Shaping a nanobody against a Colletotrichum protein

Our target is a hypersensitive response-inducing protein from the fungus Colletotrichum. The site we are looking at is mostly loop, with a little helix and strand alongside.

Here is the target: MHFTTATAGLLALAATASATSVVGTIKLFYDPASNCTGTPVPFEGTGKSLDVPSDYLNQCQLVPPAVDNHTYERFSATGLIPRFSFELYTDADCQDLATNASNVCVSDVVSYIARLA

And here is our starting nanobody: DVQLVESGGGLVQAGGSLRLSCAASGFTFSDYDMYWGRQAPGKGREWVSFITAGDGAAAYASSVKGRFTISRDNAKNTLYLQMNNLKPEDTALYYCAKLGPGYSVSSASWGQGTQVTVSS

Folding the sequences together gives this model.
């Protein structure tokens, strides 16, 4: 069993502490030449990894902007398990799809939707 | 209830400047990420800029970067868009929004908009 205590299990035990269920990760790289290999880390100046919670499923979400004069140049995403997928878009309203495939490296992502198949 | 009221639109010649305001009420303004979008006649909705609640980091659409500046004044519950070097293609209805959790557009609350018209 690779799932942590899921929100559904915590709802069944109404008095227990809750935990956020992660459905997948978006990798945000600063390097425009990146092929999205490895894990970007802020303190190494390579980018950021966003863990996406189950609360965001089926919602158009904006990629947060970079800070300190950085720009995210390359993007990929993958679900924690194959049933979770990510649609990455080049506009802010989730209309112009760049990719919906796991671990495909793309540019110019502004918004995304996490899905459960 | 959330209210967002845009103002500051108008008619301006190309190369000119305008400053849009979005007056917010009905929520704790400083806790929410804020967004400017626009819609030109006969075109789909286009994002312009957003600004985070925490560190005030901003992002811009490539068509406006370097010309437009988003800012917020949490003491006045007001979001701003400074628009410089305006072009006819900037002609649109400009509207602000309160983003939902995680920068959600799907759960955003929208204003009614203010018209900007840029003549050549």
């Amino acid at each position: 069993m690779h799932f942590t205590t899921a929100t559904a299990g915590l709802l069944a035990l109404a008095a227990t502490a809750s935990a956020t269920s992660v459905v997948g990760t978006i990798k945000l790289f600063y390097d425009p030449a990146s092929n999205c290999t490895g894990t970007p880390v802020p303190f190494e100046g390579t980018g950021k990894s966003l863990d996406v919670p189950s609360d965001y499923l089926n919602q158009c979400q904006l990629v947060p902007p970079a800070v300190d004069n950085h720009t995210y140049e390359r993007f990929s995403a993958t679900g924690l398990i194959p049933r979770f997928s990510f649609e990455l878009y080049t506009d802010a309203d989730c209309q112009d799809l760049a990719t919906n495939a796991s671990n495909v490296c793309v540019s110019d992502v502004v918004s995304y939707i996490a899905r459960l198949a | 209830d959330v209210q967002l009221v845009e103002s500051g639109g108008g008619l301006v010649q190309a190369g000119g400047s305008l400053r849009l305001s979005c007056a917010a009420s009905g929520f704790t303004f400083s806790d929410y990420d804020m967004y400017w979008g626009r819609q030109a006649p006969g075109k789909g909705r286009e994002w312009v800029s957003f600004i985070t609640a925490g560190d005030g980091a901003a992002a811009y659409a490539s068509s406006v970067k370097g010309r437009f500046t988003i800012s917020r004044d949490n003491a006045k519950n007001t979001l701003y868009l400074q628009m410089n070097n305006l072009k006819p293609e900037d002609t649109a209805l400009y509207y602000c929004a309160k983003l939902g959790p995680g920068y959600s557009v799907s759960s955003a609350s929208w204003g009614q908009g203010t018209q900007v018209t840029v003549s050549s």

Numbering runs sequentially along each chain, without an antibody scheme. All the structures and binding effects I describe are computed, and none is measured at the bench. A script picks the substitutions and applies them to the best sequence so far, which I call the working design.

We begin with S104E in the binder's CDR3 loop. The starting nanobody has no reliable placement on the target, so Ser104 has no contacts we can trust. Here's what S104E does: it lowers predicted affinity. The glutamate variant is also unplaced, leaving the cause open.

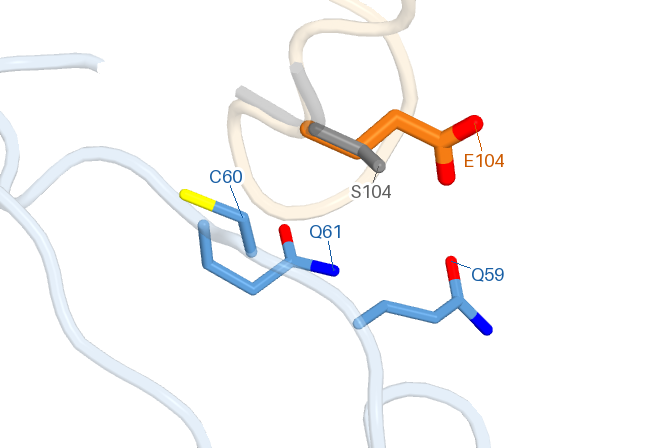
S104E near target Gln59, Cys60 and Gln61, with the old side chain gray, the new one orange and target residues blue. Here and below, any dashes link polar atoms that lie close in one sampled model; the text counts only contacts that most of the models share.

L99D trades a CDR3 leucine, its partners unknown, for a charged aspartate. Put simply, L99D is predicted to make the binder stick less tightly. No dependable complex emerges to tell us why.

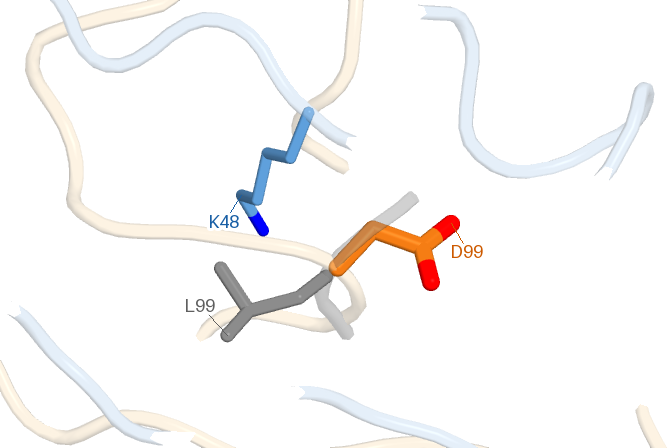
L99D near target Lys48, with the old binder laid onto the new pose.

Now we pair F50L in CDR2 with G102Y in CDR3, where neither original residue has established contacts. In terms of predicted binding, the pair is a step backward. One ring goes and another arrives, but the docking stays uncertain and we cannot separate their effects.

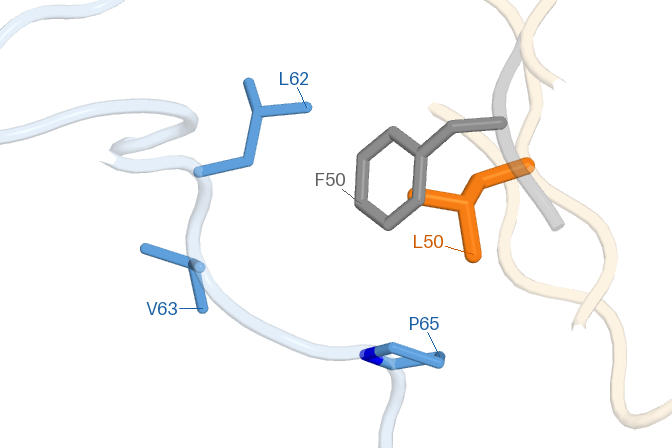
F50L beside target Leu62, Val63 and Pro65.

P101Y and V105P move a proline along CDR3, again from positions with undefined contacts. Scoring this design suggests poorer predicted binding. Proline restricts the backbone, so loop shape may be involved, though we have no trustworthy structure to check.

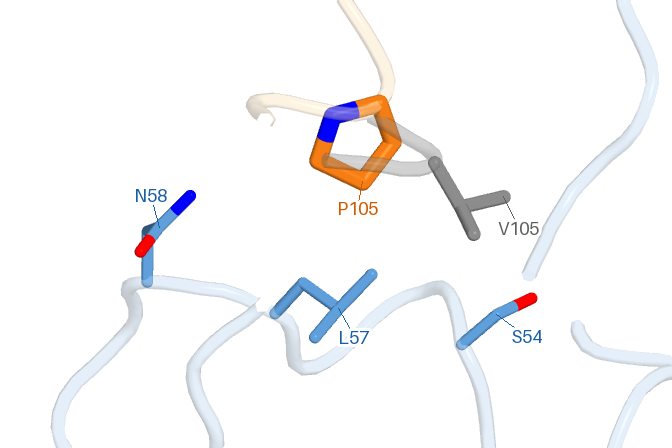
V105P near target Ser54, Leu57 and Asn58, with the old binder laid onto the new pose.

A59M lengthens a CDR2 alanine whose target neighbours are unknown. Modelled binding by this variant trails that of the working design. The added hydrophobic reach brings no settled placement.

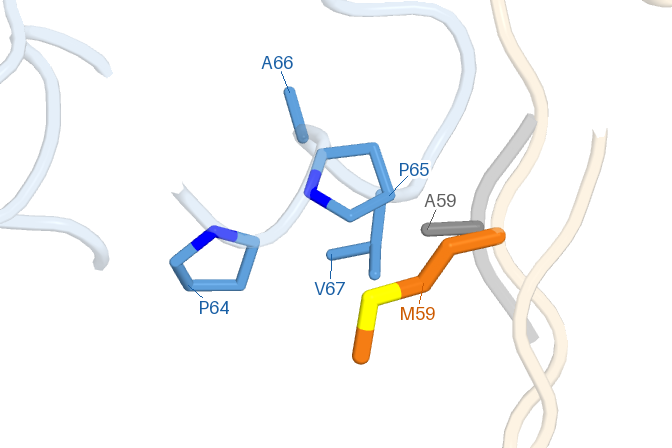
A59M near target Pro64 through Val67, with the old binder laid onto the new pose.

S104Q offers a neutral amide in place of the binder's Ser104, still without assigned partners. Here's what that does: it lowers computed affinity. The docking remains unclear, but since glutamate also loses, negative charge alone is unlikely to be the problem.

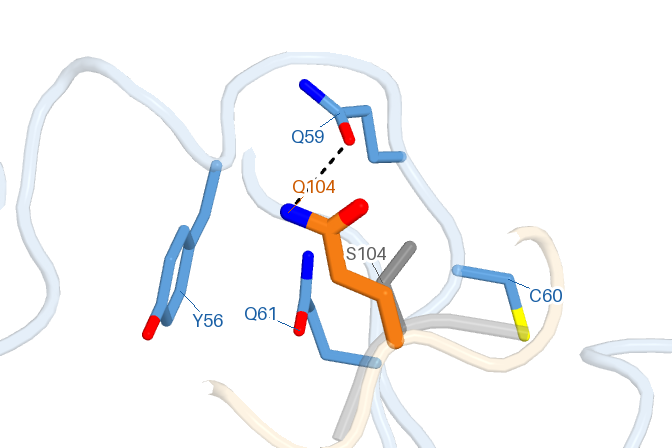
S104Q beside target Tyr56, Gln59, Cys60 and Gln61.

F50W and Y103M enlarge a CDR2 ring and swap a CDR3 ring for a flexible chain. Neither old residue has defined contacts. Put simply, the pair is predicted to make the binder stick far more tightly.

We now have a credible complex. The binder's Trp50 rests against target Leu62, Pro65 and Val110. Its Met103 lies against target Leu62, Pro64 and Pro65, with a hydrogen bond between its backbone and that of Leu62. A broad ring and a pliable nonpolar chain plausibly suit this hydrophobic patch, although we cannot credit either alone. Both go forward into the new working design.

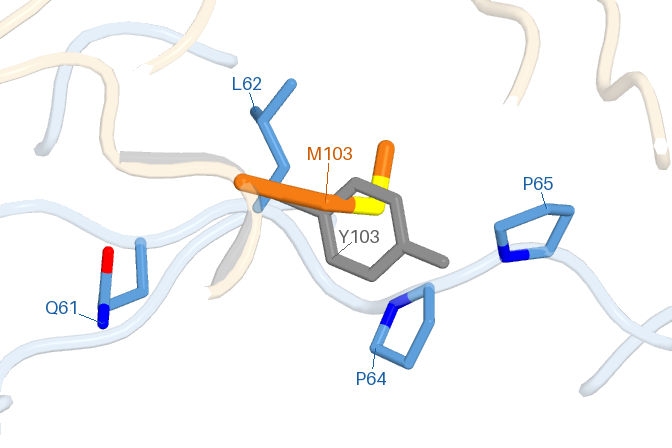
Y103M beside target Gln61, Leu62, Pro64 and Pro65.

S106A removes a hydroxyl in CDR3. The binder's Ser106 sits against target Gln59 and hydrogen bonds to the backbone of target Cys60 through both its own backbone and its side chain. In terms of predicted binding, S106A is a large step backward. The model can no longer place the binder reliably, suggesting that the hydroxyl helps anchor the loop.

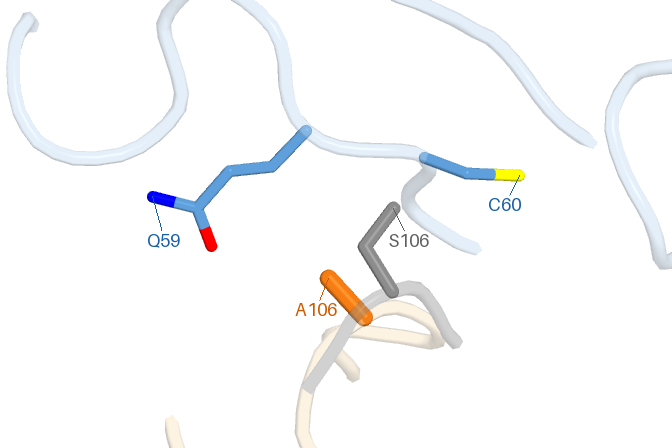
S106A beside target Gln59 and Cys60.

S104H and S106E replace two CDR3 serines. Ser104 hydrogen bonds to target Gln59 and Gln61, while Ser106 holds the target's Cys60 backbone. Scoring the pair predicts much poorer binding. There are no dependable new contacts, and I suspect that larger side chains fit badly in this close polar network.

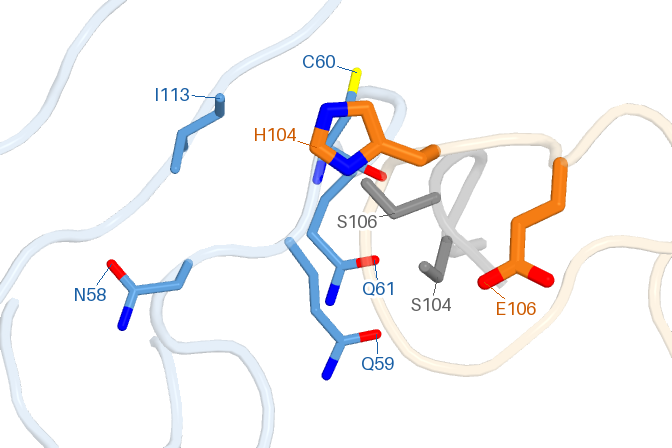
S104H and S106E near target Asn58 through Gln61 and Ile113, with the variant overlaid on the earlier pose.

Next come Y35E and S106T. The binder's Tyr35, in CDR1, leans on target Leu62, and its Ser106 meets target Gln59 and Cys60. Predicted binding by this variant falls far behind the working design. Glu35 only grazes Leu62. Thr106 keeps the Gln59 contact and a hydrogen bond to Cys60, though the bond between backbones goes. Losing the tyrosine may be costly, but this design does not isolate it.

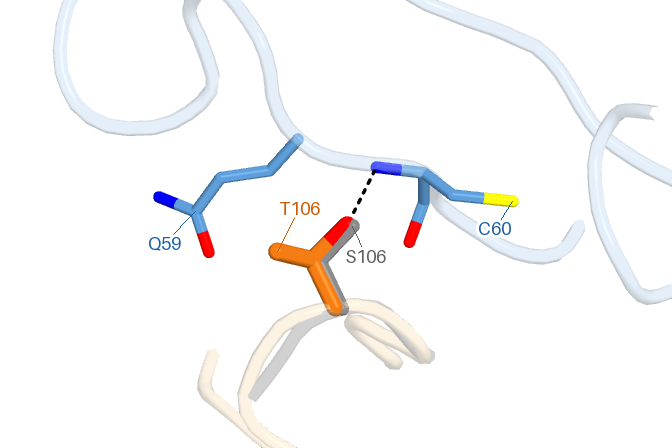
S106T beside target Gln59 and Cys60.

W50F with V105P shrinks the ring covering target Leu62, Pro65 and Val110, and replaces a valine that touches target Cys60 and Leu62 and pairs with the Cys60 backbone. Here's what they do: they sharply lower predicted affinity. The placement becomes uncertain. Proline has no backbone amide hydrogen to donate, so it may disrupt that pairing, though the smaller ring could contribute.

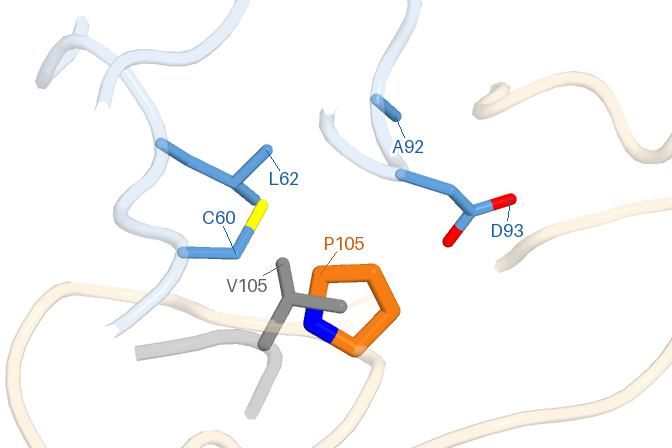
V105P near target Cys60, Leu62, Ala92 and Asp93, with the variant overlaid on the earlier pose.

Y35F takes just the hydroxyl from the binder tyrosine that meets target Leu62. Put simply, the binder is expected to stick much less tightly. Yet Phe35 still contacts Leu62 and also reaches target Ala92. The hydroxyl seems to matter, but these contacts don't explain why.

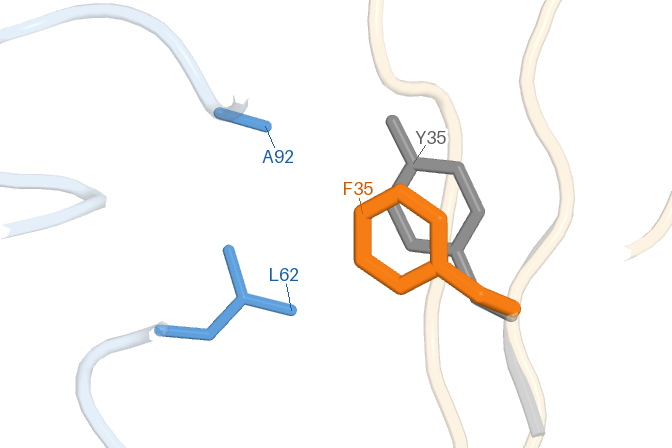
Y35F beside target Leu62 and Ala92.

S104Y and V105I add bulk where the serine bonds to target Gln59 and Gln61 and the valine fits against target Cys60 and Leu62. In terms of modelled binding, this is a major setback. No clear binding arrangement survives, perhaps because this part of CDR3 lies too close to the target to accept extra volume.

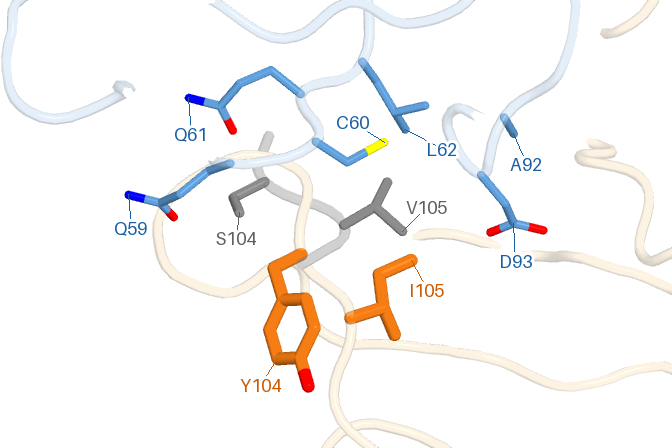
S104Y and V105I near target Gln59 through Leu62, Ala92 and Asp93, with the variant overlaid on the earlier pose.

S104F changes that glutamine-binding serine alone. Scoring S104F suggests far poorer predicted binding, and the complex loses its definition. Phenylalanine is bulky, and its side chain cannot replace the serine's hydrogen bonds. Taken with the other substitutions here, this points to a preference for something small and polar.

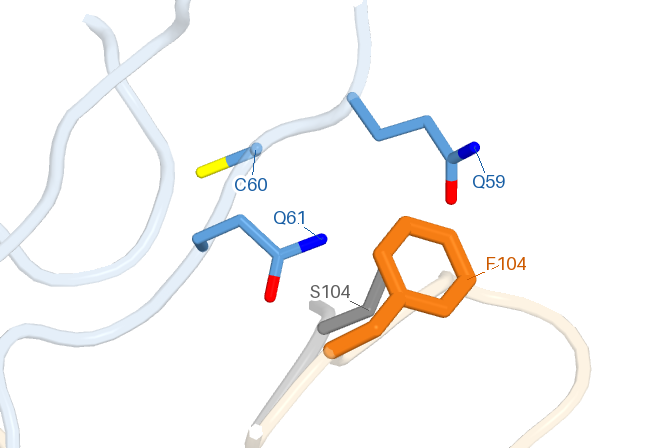
S104F beside target Gln59, Cys60 and Gln61.

Now W50F comes with A59Y. The binder's Trp50 covers target Leu62, Pro65 and Val110, while its Ala59 only brushes Pro65. Predicted binding by this variant resembles that of the working design, which we keep.

Phe50 retains the tryptophan's partners and adds target Ala92, and Tyr59 settles against Pro65. Elsewhere, the binder's Tyr35 leaves Leu62 and hydrogen bonds to target Asp93, while its Trp47 gains contact with target Asp91 and a backbone hydrogen bond to Asp93. These gains may offset the smaller ring, or phenylalanine may simply be adequate here.

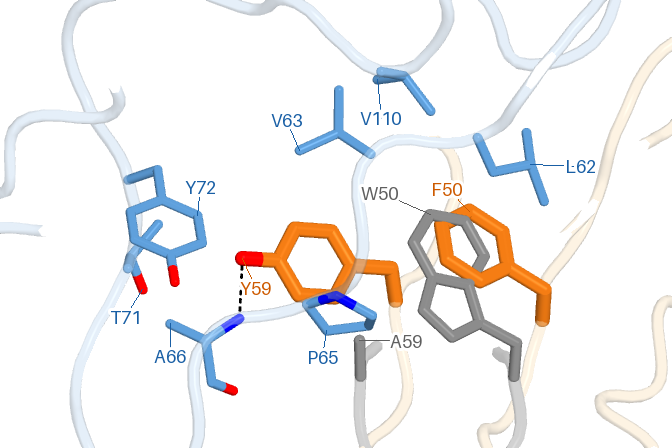
W50F and A59Y among target residues including Leu62, Pro65, Thr71 and Val110.

W50L and V105Y remove the binder's ring from that same hydrophobic patch and put a ring where valine meets target Cys60 and Leu62. Here's what this does: it greatly lowers computed affinity. Without a reliable structure, we can only infer that leucine covers too little, that tyrosine crowds the backbone pairing, or both.

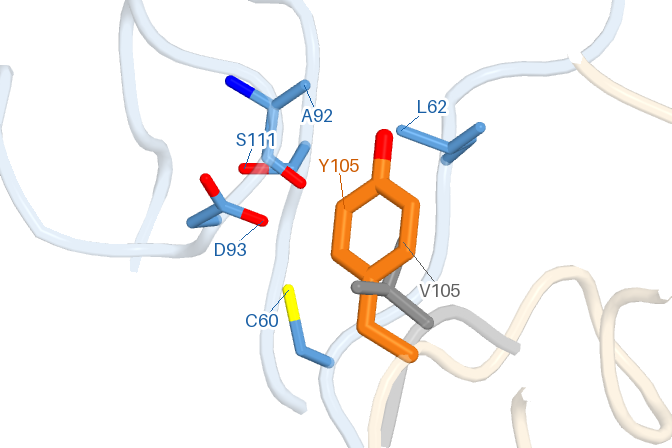
V105Y near target Cys60, Leu62, Ala92, Asp93 and Ser111, with the variant overlaid on the earlier pose.

G102K gives a long, positive side chain to a CDR3 glycine that skims target Tyr56, Gln61 and Leu62. Put simply, G102K is predicted to loosen the binder's grip considerably. Lys102 does lie against Tyr56, so the contacts offer little explanation. Glycine may allow a backbone turn that larger residues resist.

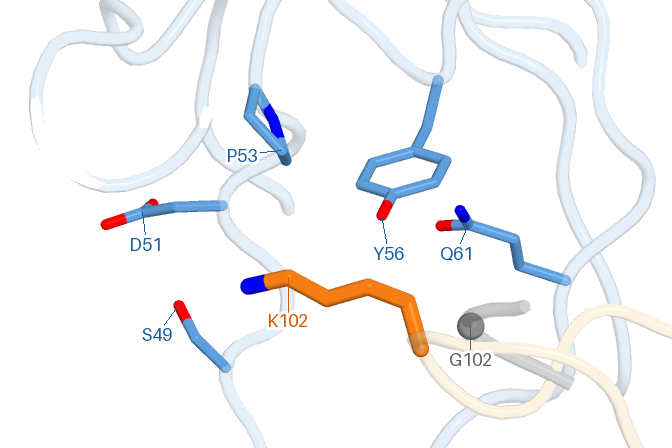
G102K near target Ser49, Asp51, Pro53, Tyr56 and Gln61.

A57I and M103Y enlarge a CDR2 alanine at the fringe of target Pro65 and restore tyrosine where methionine meets target Leu62, Pro64 and Pro65. In terms of predicted binding, they are a long step backward. The placement turns doubtful even with the binder's Trp50 present. That fits a role for methionine's flexibility, although the isoleucine could also be responsible.

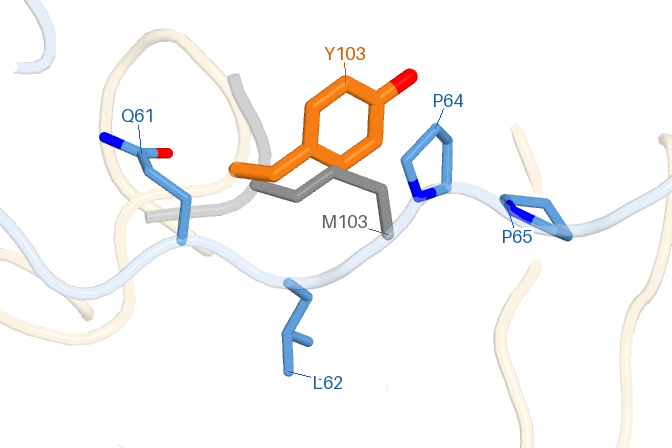
M103Y beside target Gln61, Leu62, Pro64 and Pro65.

P101K replaces a CDR3 proline that lightly touches target Tyr56 and Gln61. Scoring P101K suggests better predicted binding. Lys101 forms a salt bridge with target Asp55, in the helical part of the site. The likely benefit is that a marginal contact gives way to a complementary charge pair, and we carry this substitution forward.

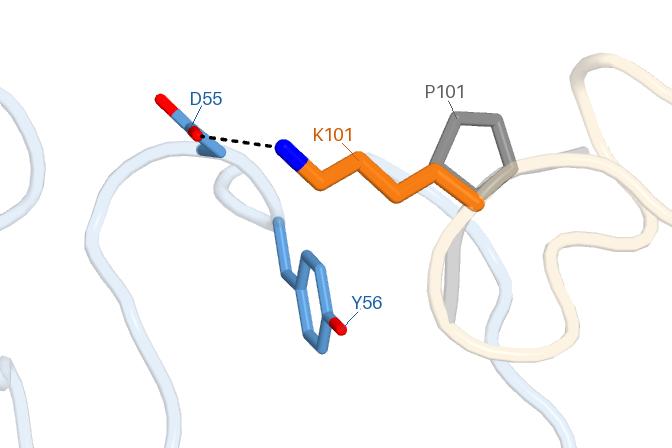
P101K beside target Asp55 and Tyr56.

The best design overall therefore combines F50W, Y103M and P101K. It has a confidently modelled interface and is predicted to bind far better than the start.

Here is its sequence: DVQLVESGGGLVQAGGSLRLSCAASGFTFSDYDMYWGRQAPGKGREWVSWITAGDGAAAYASSVKGRFTISRDNAKNTLYLQMNNLKPEDTALYYCAKLGKGMSVSSASWGQGTQVTVSS

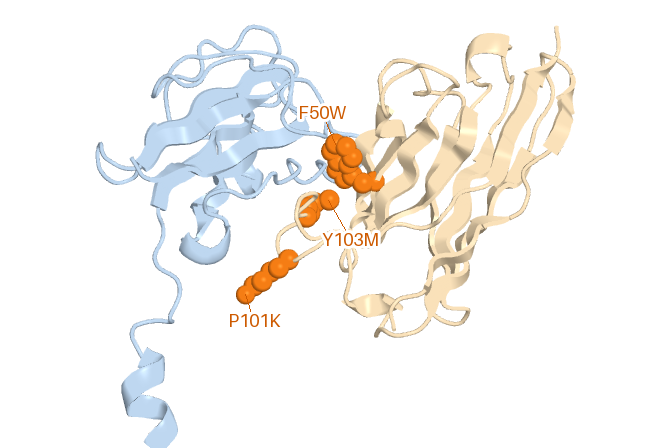
The whole final complex, with the target pale blue, the binder pale orange and the side chains from F50W, P101K and Y103M as orange spheres.

So what does this target want from a binder? The predictions favor nonpolar cover over target Leu62, Pro64, Pro65 and Val110. On the binder, that means methionine at 103 and an aromatic ring at 50, either tryptophan or, in the company of Tyr59, phenylalanine. The binder's Tyr35 and Leu99 add contact with Leu62, and its Thr52 and Ala57 meet Pro65.

They also favor a CDR3 that runs closely along target Gln59 through Leu62, making backbone hydrogen bonds, with small hydroxyl-bearing serines at binder positions 104 and 106 and a compact valine at 105. Around this core, the binder's Lys101 pairs with target Asp55, its framework Arg45 pairs with target Asp93, and its framework Trp47 rests on target Ala92 and Val110.

As for what to avoid in the binder, the predictions argue against enlarging position 104, replacing Gly102, or removing the hydroxyl at 35 or 106. Proline or extra bulk at 105 and leucine at 50 also look unfavorable, though we see those only in paired substitutions. And positive charge needs the proper address: lysine is favored at 101, where it reaches an aspartate, and disfavored just next door.